The surface that this nanobody covers has three parts: an exposed stretch of β-sheet, the helix beside it, and a loop bearing a methionine and a phenylalanine. It belongs to the target, an Asp23/Gls24 family envelope stress response protein from Actinomycetes.

The target sequence, possibly a single domain of the protein: MSSEIADTIAAAVTGLPGVASLHAGMFGEVGTYLPGRRVVGVRVTESSTDIHVCIFADAAVRDTALRIRQAVSGLVTGPVNVTVEDVVGRGRDA

The starting nanobody: QVQLQESGGGLVQAGGSLRLSCAASGRSISNDNVGWYRQAPGKEREFVATIKWSGSTNYADSVKGRFTISRDNAKNTVYLQMNSLKPEDTAVYYCAAKRMLPLGGIAIRIGGLYWGQGTQVTVSS

Here is the predicted structure of the unmutated complex.
Amino acid sequence: MSSEIADTIAAAVTGLPGVASLHAGMFGEVGTYLPGRRVVGVRVTESSTDIHVCIFADAAVRDTALRIRQAVSGLVTGPVNVTVEDVVGRGRDA
Amino acid sequence: QVQLQESGGGLVQAGGSLRLSCAASGRSISNDNVGWYRQAPGKEREFVATIKWSGSTNYADSVKGRFTISRDNAKNTVYLQMNSLKPEDTAVYYCAAKRMLPLGGIAIRIGGLYWGQGTQVTVSS
């Protein structure tokens, strides 16, 4: 149940413009464990959904975080909390 | 910009309890995400528990049900209540704080990561 929802959330988040990556927290503490794999940066509990990300420096960071919150709110019930752990540069082609 | 001072460590027998404190000075940490981390000799520093600016908590699997992180913003202090301690909990415990800018259901990191000096916890069998 939560295993498939974590994949859906991860896909929705990483598909948004301005999102560089999901972020596992400083020591890898944020994620959802599934059989044989882990969804980084997505934690779904009975009381909330927590999303940790890095956003590109050339994006509108606040607006991107709000879009993440809105997108994930359409997928789960209860509060959605979005944490921007870092703002990162694009590679050479970005 | 912020200074963190851990206290409350010590020597305790297995099954015992300790309460660690992380007192902040220089600024308020009421909008910080704050965590406890530990490092045993010869090992990497590992996550123990976090409390977000929102009050949301997260725990390492190895400590769930035994440890409780909490925040007292009036005292500018974060606590780690450690119950049912085991010898494998022996480590130096560090608190760390990341300043956040909360904007409703989002928060954006606006500062560096700051660490305390650590407090030793030793659990004897």
């Amino acid at each position: 149940m939560s295993s498939e929802i974590a994949d859906t959330i991860a896909a929705a988040v990483t598909g948004l413009p301005g999102v560089a990556s999901l972020h596992a927290g400083m020591f890898g503490e944020v994620g959802t464990y599934l059989p044989g794999r882990r969804v980084v940066g997505v934690r779904v509990t009975e009381s909330s959904t927590d999303i940790h990300v890095c956003i590109f420096a050339d994006a509108a960071v606040r607006d991107t975080a709000l879009r993440i919150r809105q997108a994930v709110s359409g997928l789960v019930t209860g509060p959605v909390n979005v944490t921007v752990e870092d703002v990162v540069g694009r590679g050479r082609d970005a | 910009q912020v200074q963190l001072q851990e206290s409350g460590g010590g020597l305790v027998q297995a099954g015992g309890s300790l309460r660690l404190s992380c007192a902040a000075s220089g600024r308020s940490i009421s909008n910080d995400n704050v965590g406890w981390y530990r490092q045993a000799p010869g090992k990497e520093r590992e996550f123990v528990a976090t409390i977000k600016w929102s009050g949301s908590t997260n725990y390492a699997d190895s400590v769930k049900g035994r440890f409780t992180i909490s925040r007292d913003n009036a005292k500018n202090t974060v606590y780690l209540q450690m119950n049912s301690l085991k010898p494998e909990d022996t480590a130096v415990y560090y608190c760390a704080a990341k300043r956040m800018l909360p904007l409703g259901g989002i928060a954006i990191r606006i500062g560096g990561l700051y660490w305390g000096q650590g407090t030793q916890v030793t659990v004897s069998s």

All structures here are computed, and every verdict on binding is a prediction drawn from a modeled interface, not a measurement.

In the starting complex, the binder's CDR3 runs along a target strand, with Gly105, Ala107 and Arg109 making backbone hydrogen bonds to target Val82 and Val84. Between them, binder Ile106 and Ile108 reach the helix. CDR2 meets target Arg43, Asp50 and His52, while aromatic framework residues lie against the loop. Each trial mutates the incumbent, the best design so far, and is judged against it.

Trial 1 combines Asn58Tyr with Ile108Met, and predicted affinity is essentially unchanged. In CDR2, Asn58 hydrogen-bonds to target Arg43 and the backbone of Glu29. The tyrosine instead lies against Glu29, Val30 and Arg43 and hydrogen-bonds to Asp50, while binder Lys52 moves its salt bridge from Asp50 to Glu29. In CDR3, the methionine keeps the isoleucine's contacts with target Val61 and Val84 but loses Arg62. The mutations may each be neutral, or they may cancel. Neither is carried forward.

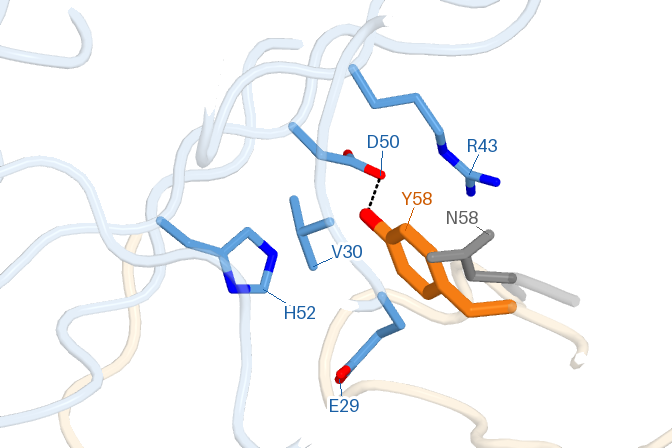
Asn58Tyr, with the old side chain in gray, the new one in orange, and target Glu29, Val30, Arg43, Asp50 and His52 in blue. Throughout, dashed lines are the polar contacts of just the one model drawn; a bond that most other predictions lack is treated as absent in the text.

In trial 2, Ala107Val decreases predicted affinity sharply. Ala107 sits in the middle of the paired CDR3 segment, its backbone bonded to target Val82 and Val84. With valine there, the model finds no reliable placement for the binder. Valine ordinarily suits a strand, so the likelier problem is a lack of room for its extra methyl groups.

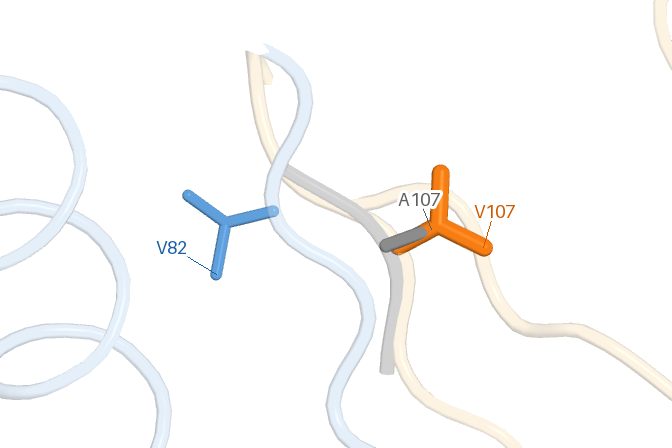
Ala107Val beside target Val82.

Trial 3 makes Asn33Ala in CDR1, which is predicted to be harmless but no improvement. The asparagine only grazes target Thr83, and the alanine has no lasting contact. Elsewhere, binder Phe47 gains contact with target Phe27, and binder Asn58 loses its hydrogen bond to Arg43. The amide at position 33 seems to contribute little, and the incumbent stands.

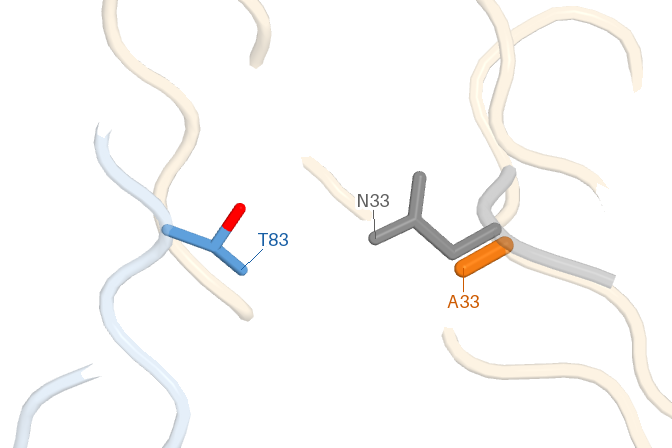
Asn33Ala near target Thr83.

With Gly105Leu, in trial 4, the design ranks lower. Gly105 pairs with target Val82 through its backbone, and the leucine variant cannot be positioned with confidence. A large side chain may crowd this end of the CDR3 pairing, although no dependable structure shows how.

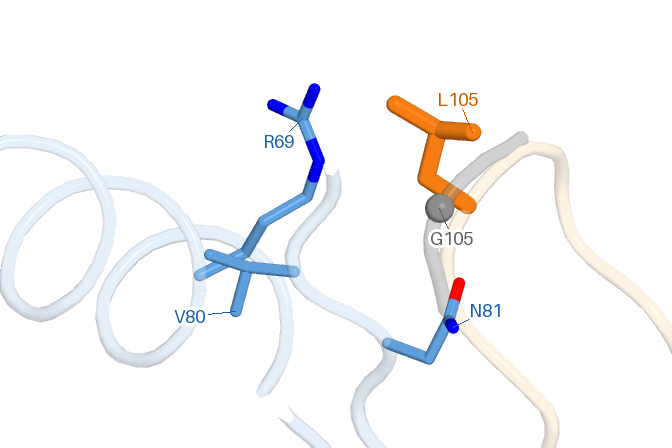
Gly105Leu with target Arg69, Val80 and Asn81.

Trial 5 introduces Ala107Trp, and by the model the variant is far less likely to bind. The alanine's backbone bonds to target Val82 and Val84 give way to an uncertain complex. If space is already short for valine, an indole ring would plausibly hold the two backbones apart.

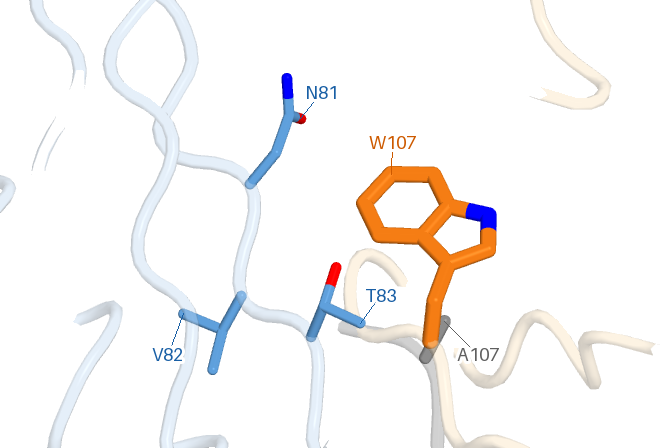
Ala107Trp with target Asn81, Val82 and Thr83.

Trial 6 pairs Thr57Glu with Met100His, a combination predicted to be very harmful. In the incumbent, Thr57 of CDR2 uses its backbone to hydrogen-bond to target Arg43, and Met100 of CDR3 just brushes Thr83 and Val84. The variant has no well-defined binding mode. Either the new negative charge or the exchange of a flexible, nonpolar chain for a polar ring could be responsible.

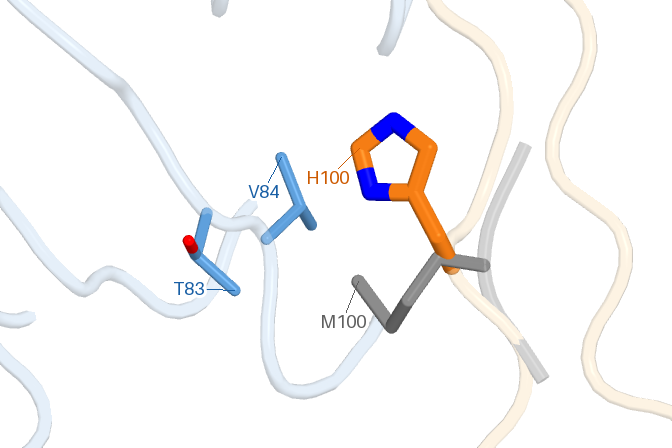
Met100His near target Thr83 and Val84, with the variant laid onto the earlier design's pose.

Ile106Gln, in trial 7, ranks far lower. Ile106 nestles between the target's helix and strand, touching Arg62, Ala65, Leu66, Arg69 and Val82. Such a site is largely nonpolar, since even arginines offer hydrocarbon stems. Glutamine yields no trustworthy complex, probably because its amide would have to shed water without finding good hydrogen-bond partners.

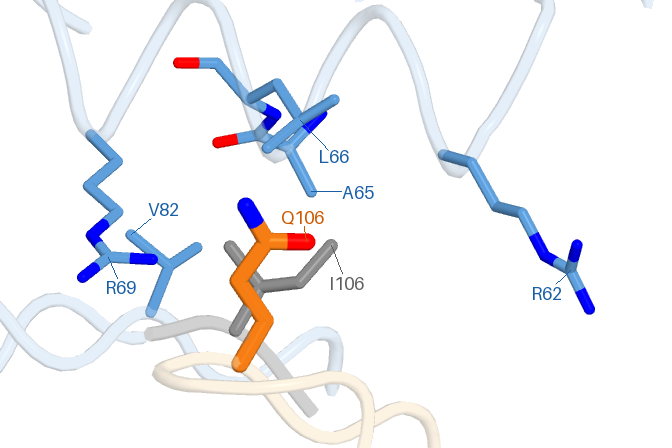
Ile106Gln among target Arg62, Ala65, Leu66, Arg69 and Val82.

Trial 8 tests Ala107Leu, and predicted affinity decreases greatly. The model no longer settles on the pairing with target Val82 and Val84, or on any alternative. Leucine branches farther from the backbone than valine and is not aromatic like tryptophan, so size is the simplest explanation common to all three.

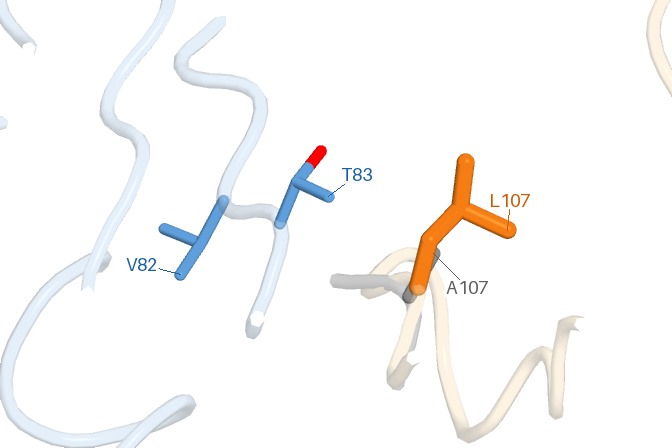
Ala107Leu beside target Val82 and Thr83.

In trial 9, Met100Val is predicted to be strongly harmful. The methionine makes only glancing contact with target Thr83 and Val84, yet the valine variant has no reliable docked structure. The contacts do not explain so large an effect. Met100 may help to shape CDR3 itself, which would also fit trial 6.

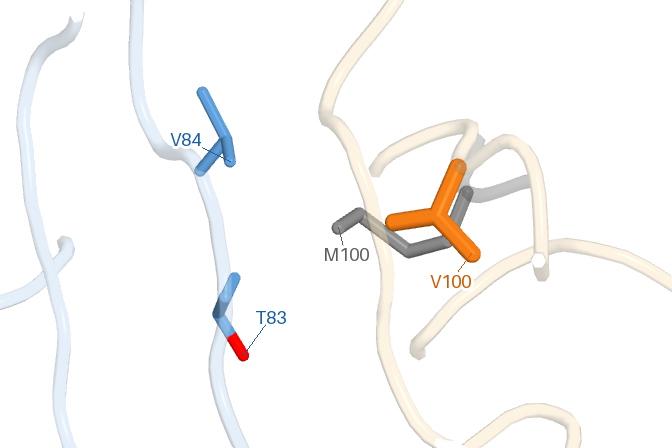
Met100Val near target Thr83 and Val84.

Trial 10 joins Asn58Arg to Arg109Leu, and the design ranks far below the incumbent. Binder Arg109 pairs with the backbone of target Val84 and both touches and hydrogen-bonds to Glu85, while binder Asn58 bonds to Glu29 and Arg43. The variant's placement is unresolved. An arginine at 58 could repel Arg43, and a leucine at 109 removes a positive charge beside an acidic residue, but the trial cannot separate these effects.

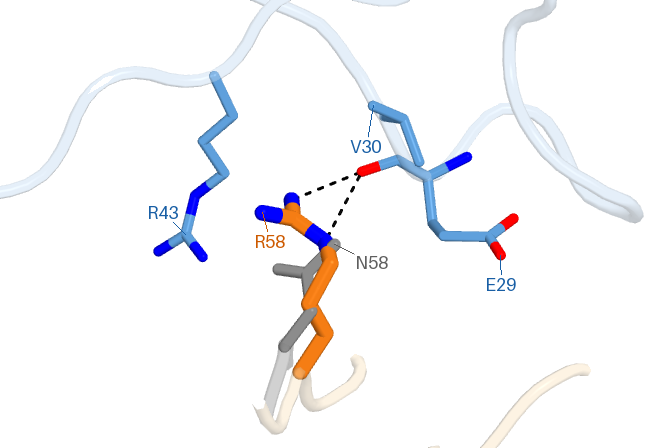
Asn58Arg with target Glu29, Val30 and Arg43.

Trial 11 combines Gly35Tyr with Gly105Ala, and predicted affinity increases greatly. Gly35 in CDR1 has no steady contact with the target, whereas the tyrosine reaches Met26 and Phe27, nonpolar partners well suited to an aromatic ring. Ala105 keeps the backbone bond to target Val82 and adds contact with Arg69, suggesting that a methyl group fits where leucine does not.

Other contacts shift too. Binder Phe47 gains target Phe27 as binder Trp115 loses it, binder Trp53 settles against Asn81, and binder Lys52 trades Asp50 for Glu29 as its salt-bridge partner. Both mutations plausibly fill empty space, but neither can be credited alone. The double mutant becomes the incumbent.

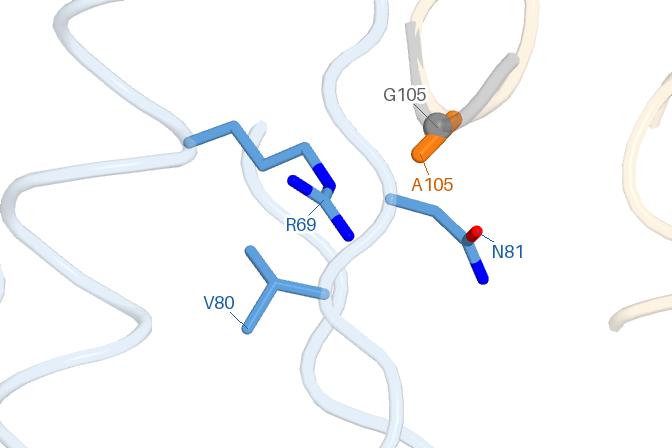
Gly105Ala with target Arg69, Val80 and Asn81.

In trial 12, Ile106Gly and Leu113Ile together make binding far less likely, by the model. In the incumbent's CDR3, Ile106 touches target Arg62, Ala65, Leu66 and Val82, and Leu113 rests on Met26. No convincing complex emerges for the variant. Glycine would leave the site between helix and strand empty, making it the stronger suspect in light of trial 7, though the altered branching at 113 may contribute.

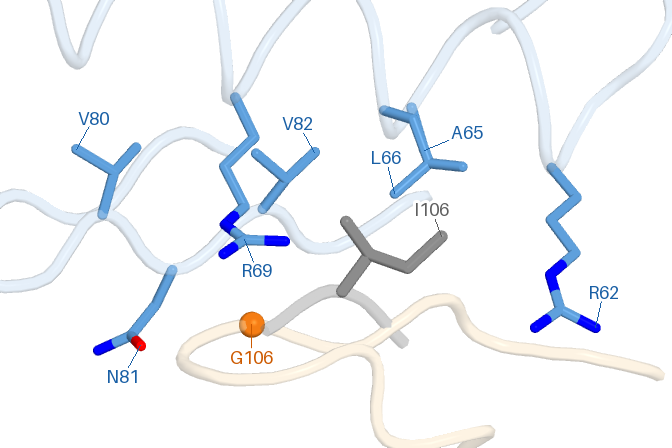
Ile106Gly with target Arg62, Ala65, Leu66, Arg69 and the strand from Val80 to Val82.

Trial 13 makes Trp53Tyr in CDR2, with a large decrease in predicted affinity. The tryptophan lies against target Asn81 and hydrogen-bonds to Thr83. Tyrosine is also aromatic and can donate a hydrogen bond, yet it leaves the binder's position in doubt. Its smaller ring and differently placed donor may be unable to serve both target residues at once.

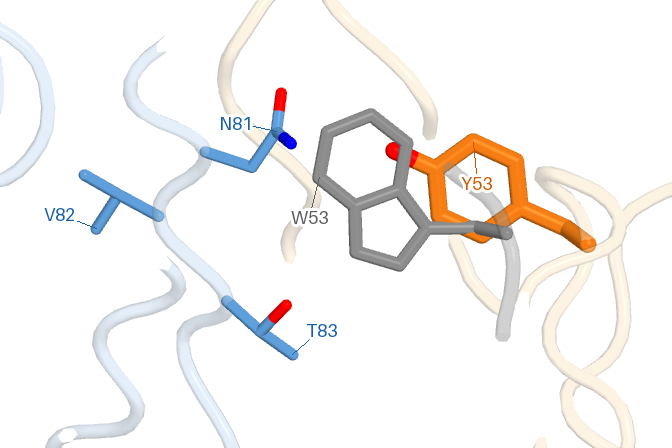
Trp53Tyr with target Asn81, Val82 and Thr83.

Ala105Val and Ala107Tyr, combined in trial 14, rank far lower. Both alanines bond through their backbones to the target strand, and the model cannot confidently dock the variant. Tyrosine at 107 fits the earlier pattern of excess bulk and could account for the result, so whether position 105 accepts valine remains unknown.

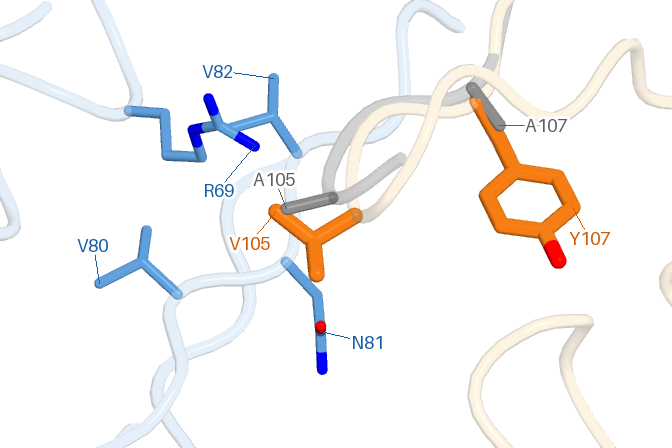
Ala105Val and Ala107Tyr with target Arg69, Val80, Asn81 and Val82.

Trial 15 pairs Trp53Thr with Ala107Leu and is predicted to be severely harmful. No dependable interface remains to inspect. Threonine is probably too short to replace the tryptophan at target Asn81 and Thr83. However, Ala107Leu, in the segment paired with Val82 and Val84, is very damaging alone in trial 8, so this result says little about position 53.

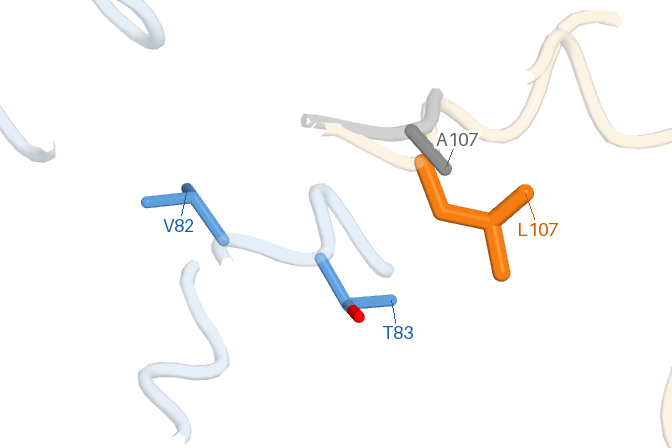
Ala107Leu with target Val82 and Thr83.

In trial 16, Ser54Leu with Met100Tyr decreases predicted affinity steeply. Ser54 in CDR2 touches target Asn81, and Met100 lies at the fringe of Thr83 and Val84. Both replacements are bulkier, and the resulting complex is poorly defined. Every variant so far lacking Met100 fares badly, consistent with a structural role, but crowding by the leucine is also possible.

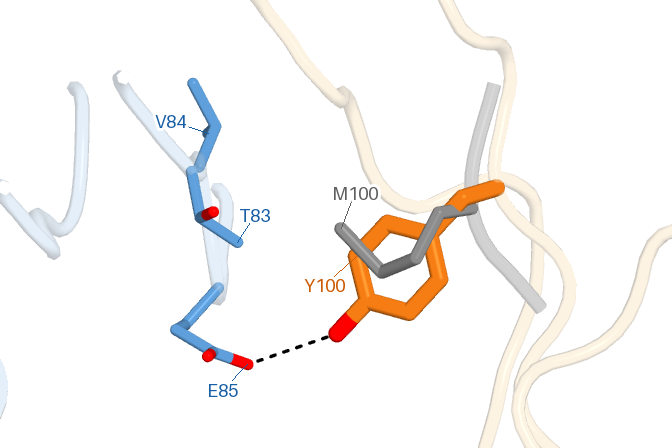
Met100Tyr near target Thr83, Val84 and Glu85.

Trial 17 makes Asn58Tyr alone, and the mutation is predicted to be helpful. The asparagine touches and hydrogen-bonds to target Glu29 and Arg43. Tyrosine gives up those bonds but keeps both contacts, extends to Val30, and hydrogen-bonds to Asp50. A broad ring with a polar tip appears to suit this partly charged patch.

The same mutation brings no net gain in trial 1. Ile108Met may offset it there, or its benefit may depend on Tyr35 and Ala105. Here it is carried forward into a new incumbent.

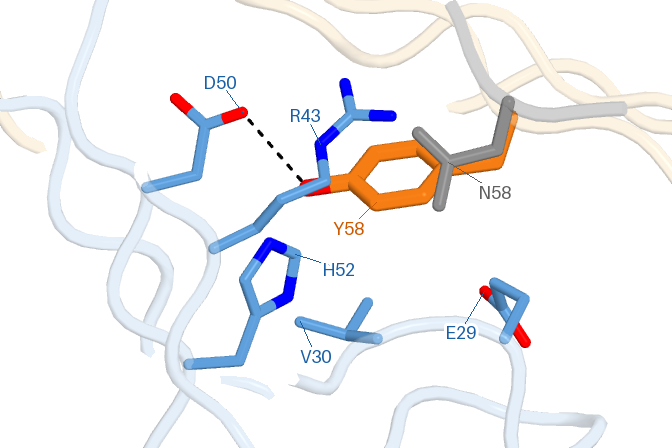
Asn58Tyr with target Glu29, Val30, Arg43, Asp50 and His52.

With Leu113Tyr, in trial 18, the design ranks lower. Both side chains rest on target Met26, so the contacts offer no clear explanation. The compact aliphatic leucine may simply fit the methionine better, and it is retained.

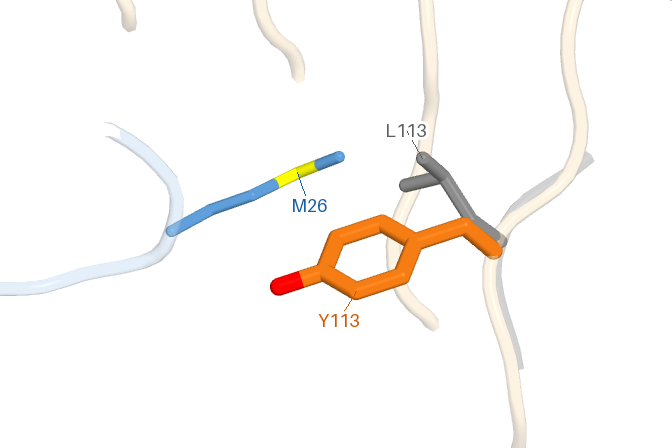
Leu113Tyr beside target Met26.

The best design overall is that of trial 17, carrying Gly35Tyr, Asn58Tyr and Gly105Ala. It ranks far higher than the starting nanobody, and its interface is predicted with confidence.

Its sequence: QVQLQESGGGLVQAGGSLRLSCAASGRSISNDNVYWYRQAPGKEREFVATIKWSGSTYYADSVKGRFTISRDNAKNTVYLQMNSLKPEDTAVYYCAAKRMLPLGAIAIRIGGLYWGQGTQVTVSS

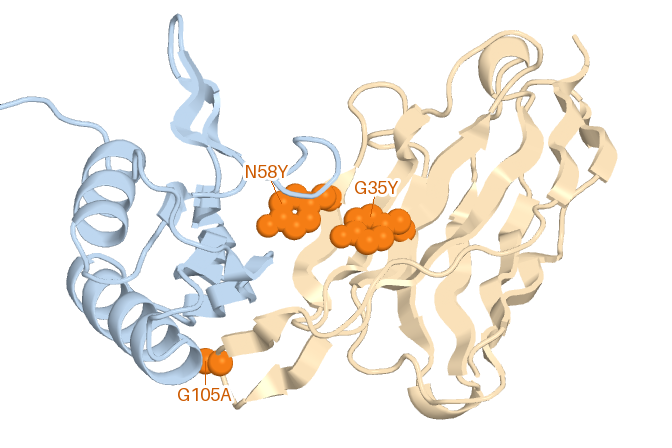
The whole final complex, with the target in pale blue, the binder in pale orange, and side chains that differ from the start as orange spheres.

Against this target, the predictions favor a CDR3 whose backbone pairs with target Val82 and Val84 through binder positions 105, 107 and 109. Small and large side chains alternate along it: alanine at 105, a nonpolar isoleucine at 106 between helix and strand, alanine at 107, and isoleucine at 108 against target Val61 and Val84. In the best design, binder Lys98 and Arg109 add salt bridges to target Glu85 and Asp86, respectively.

Around this segment, the predictions favor aromatic and nonpolar cover. Binder Tyr35, Tyr37, Phe47 and Leu113 gather around target Met26 and Phe27, although the evidence for Tyr35 is shared with Ala105. In CDR2, tryptophan is preferred at 53, against target Asn81 and Thr83, and tyrosine at 58, where it covers Glu29, Val30 and Arg43 and reaches Asp50.

The changes to avoid, by the model, are enlarging Ala107, placing a side chain as large as leucine at 105, making 106 polar, and substituting tyrosine at 53 or 113. Met100 is also best kept, even though it makes little contact with the target.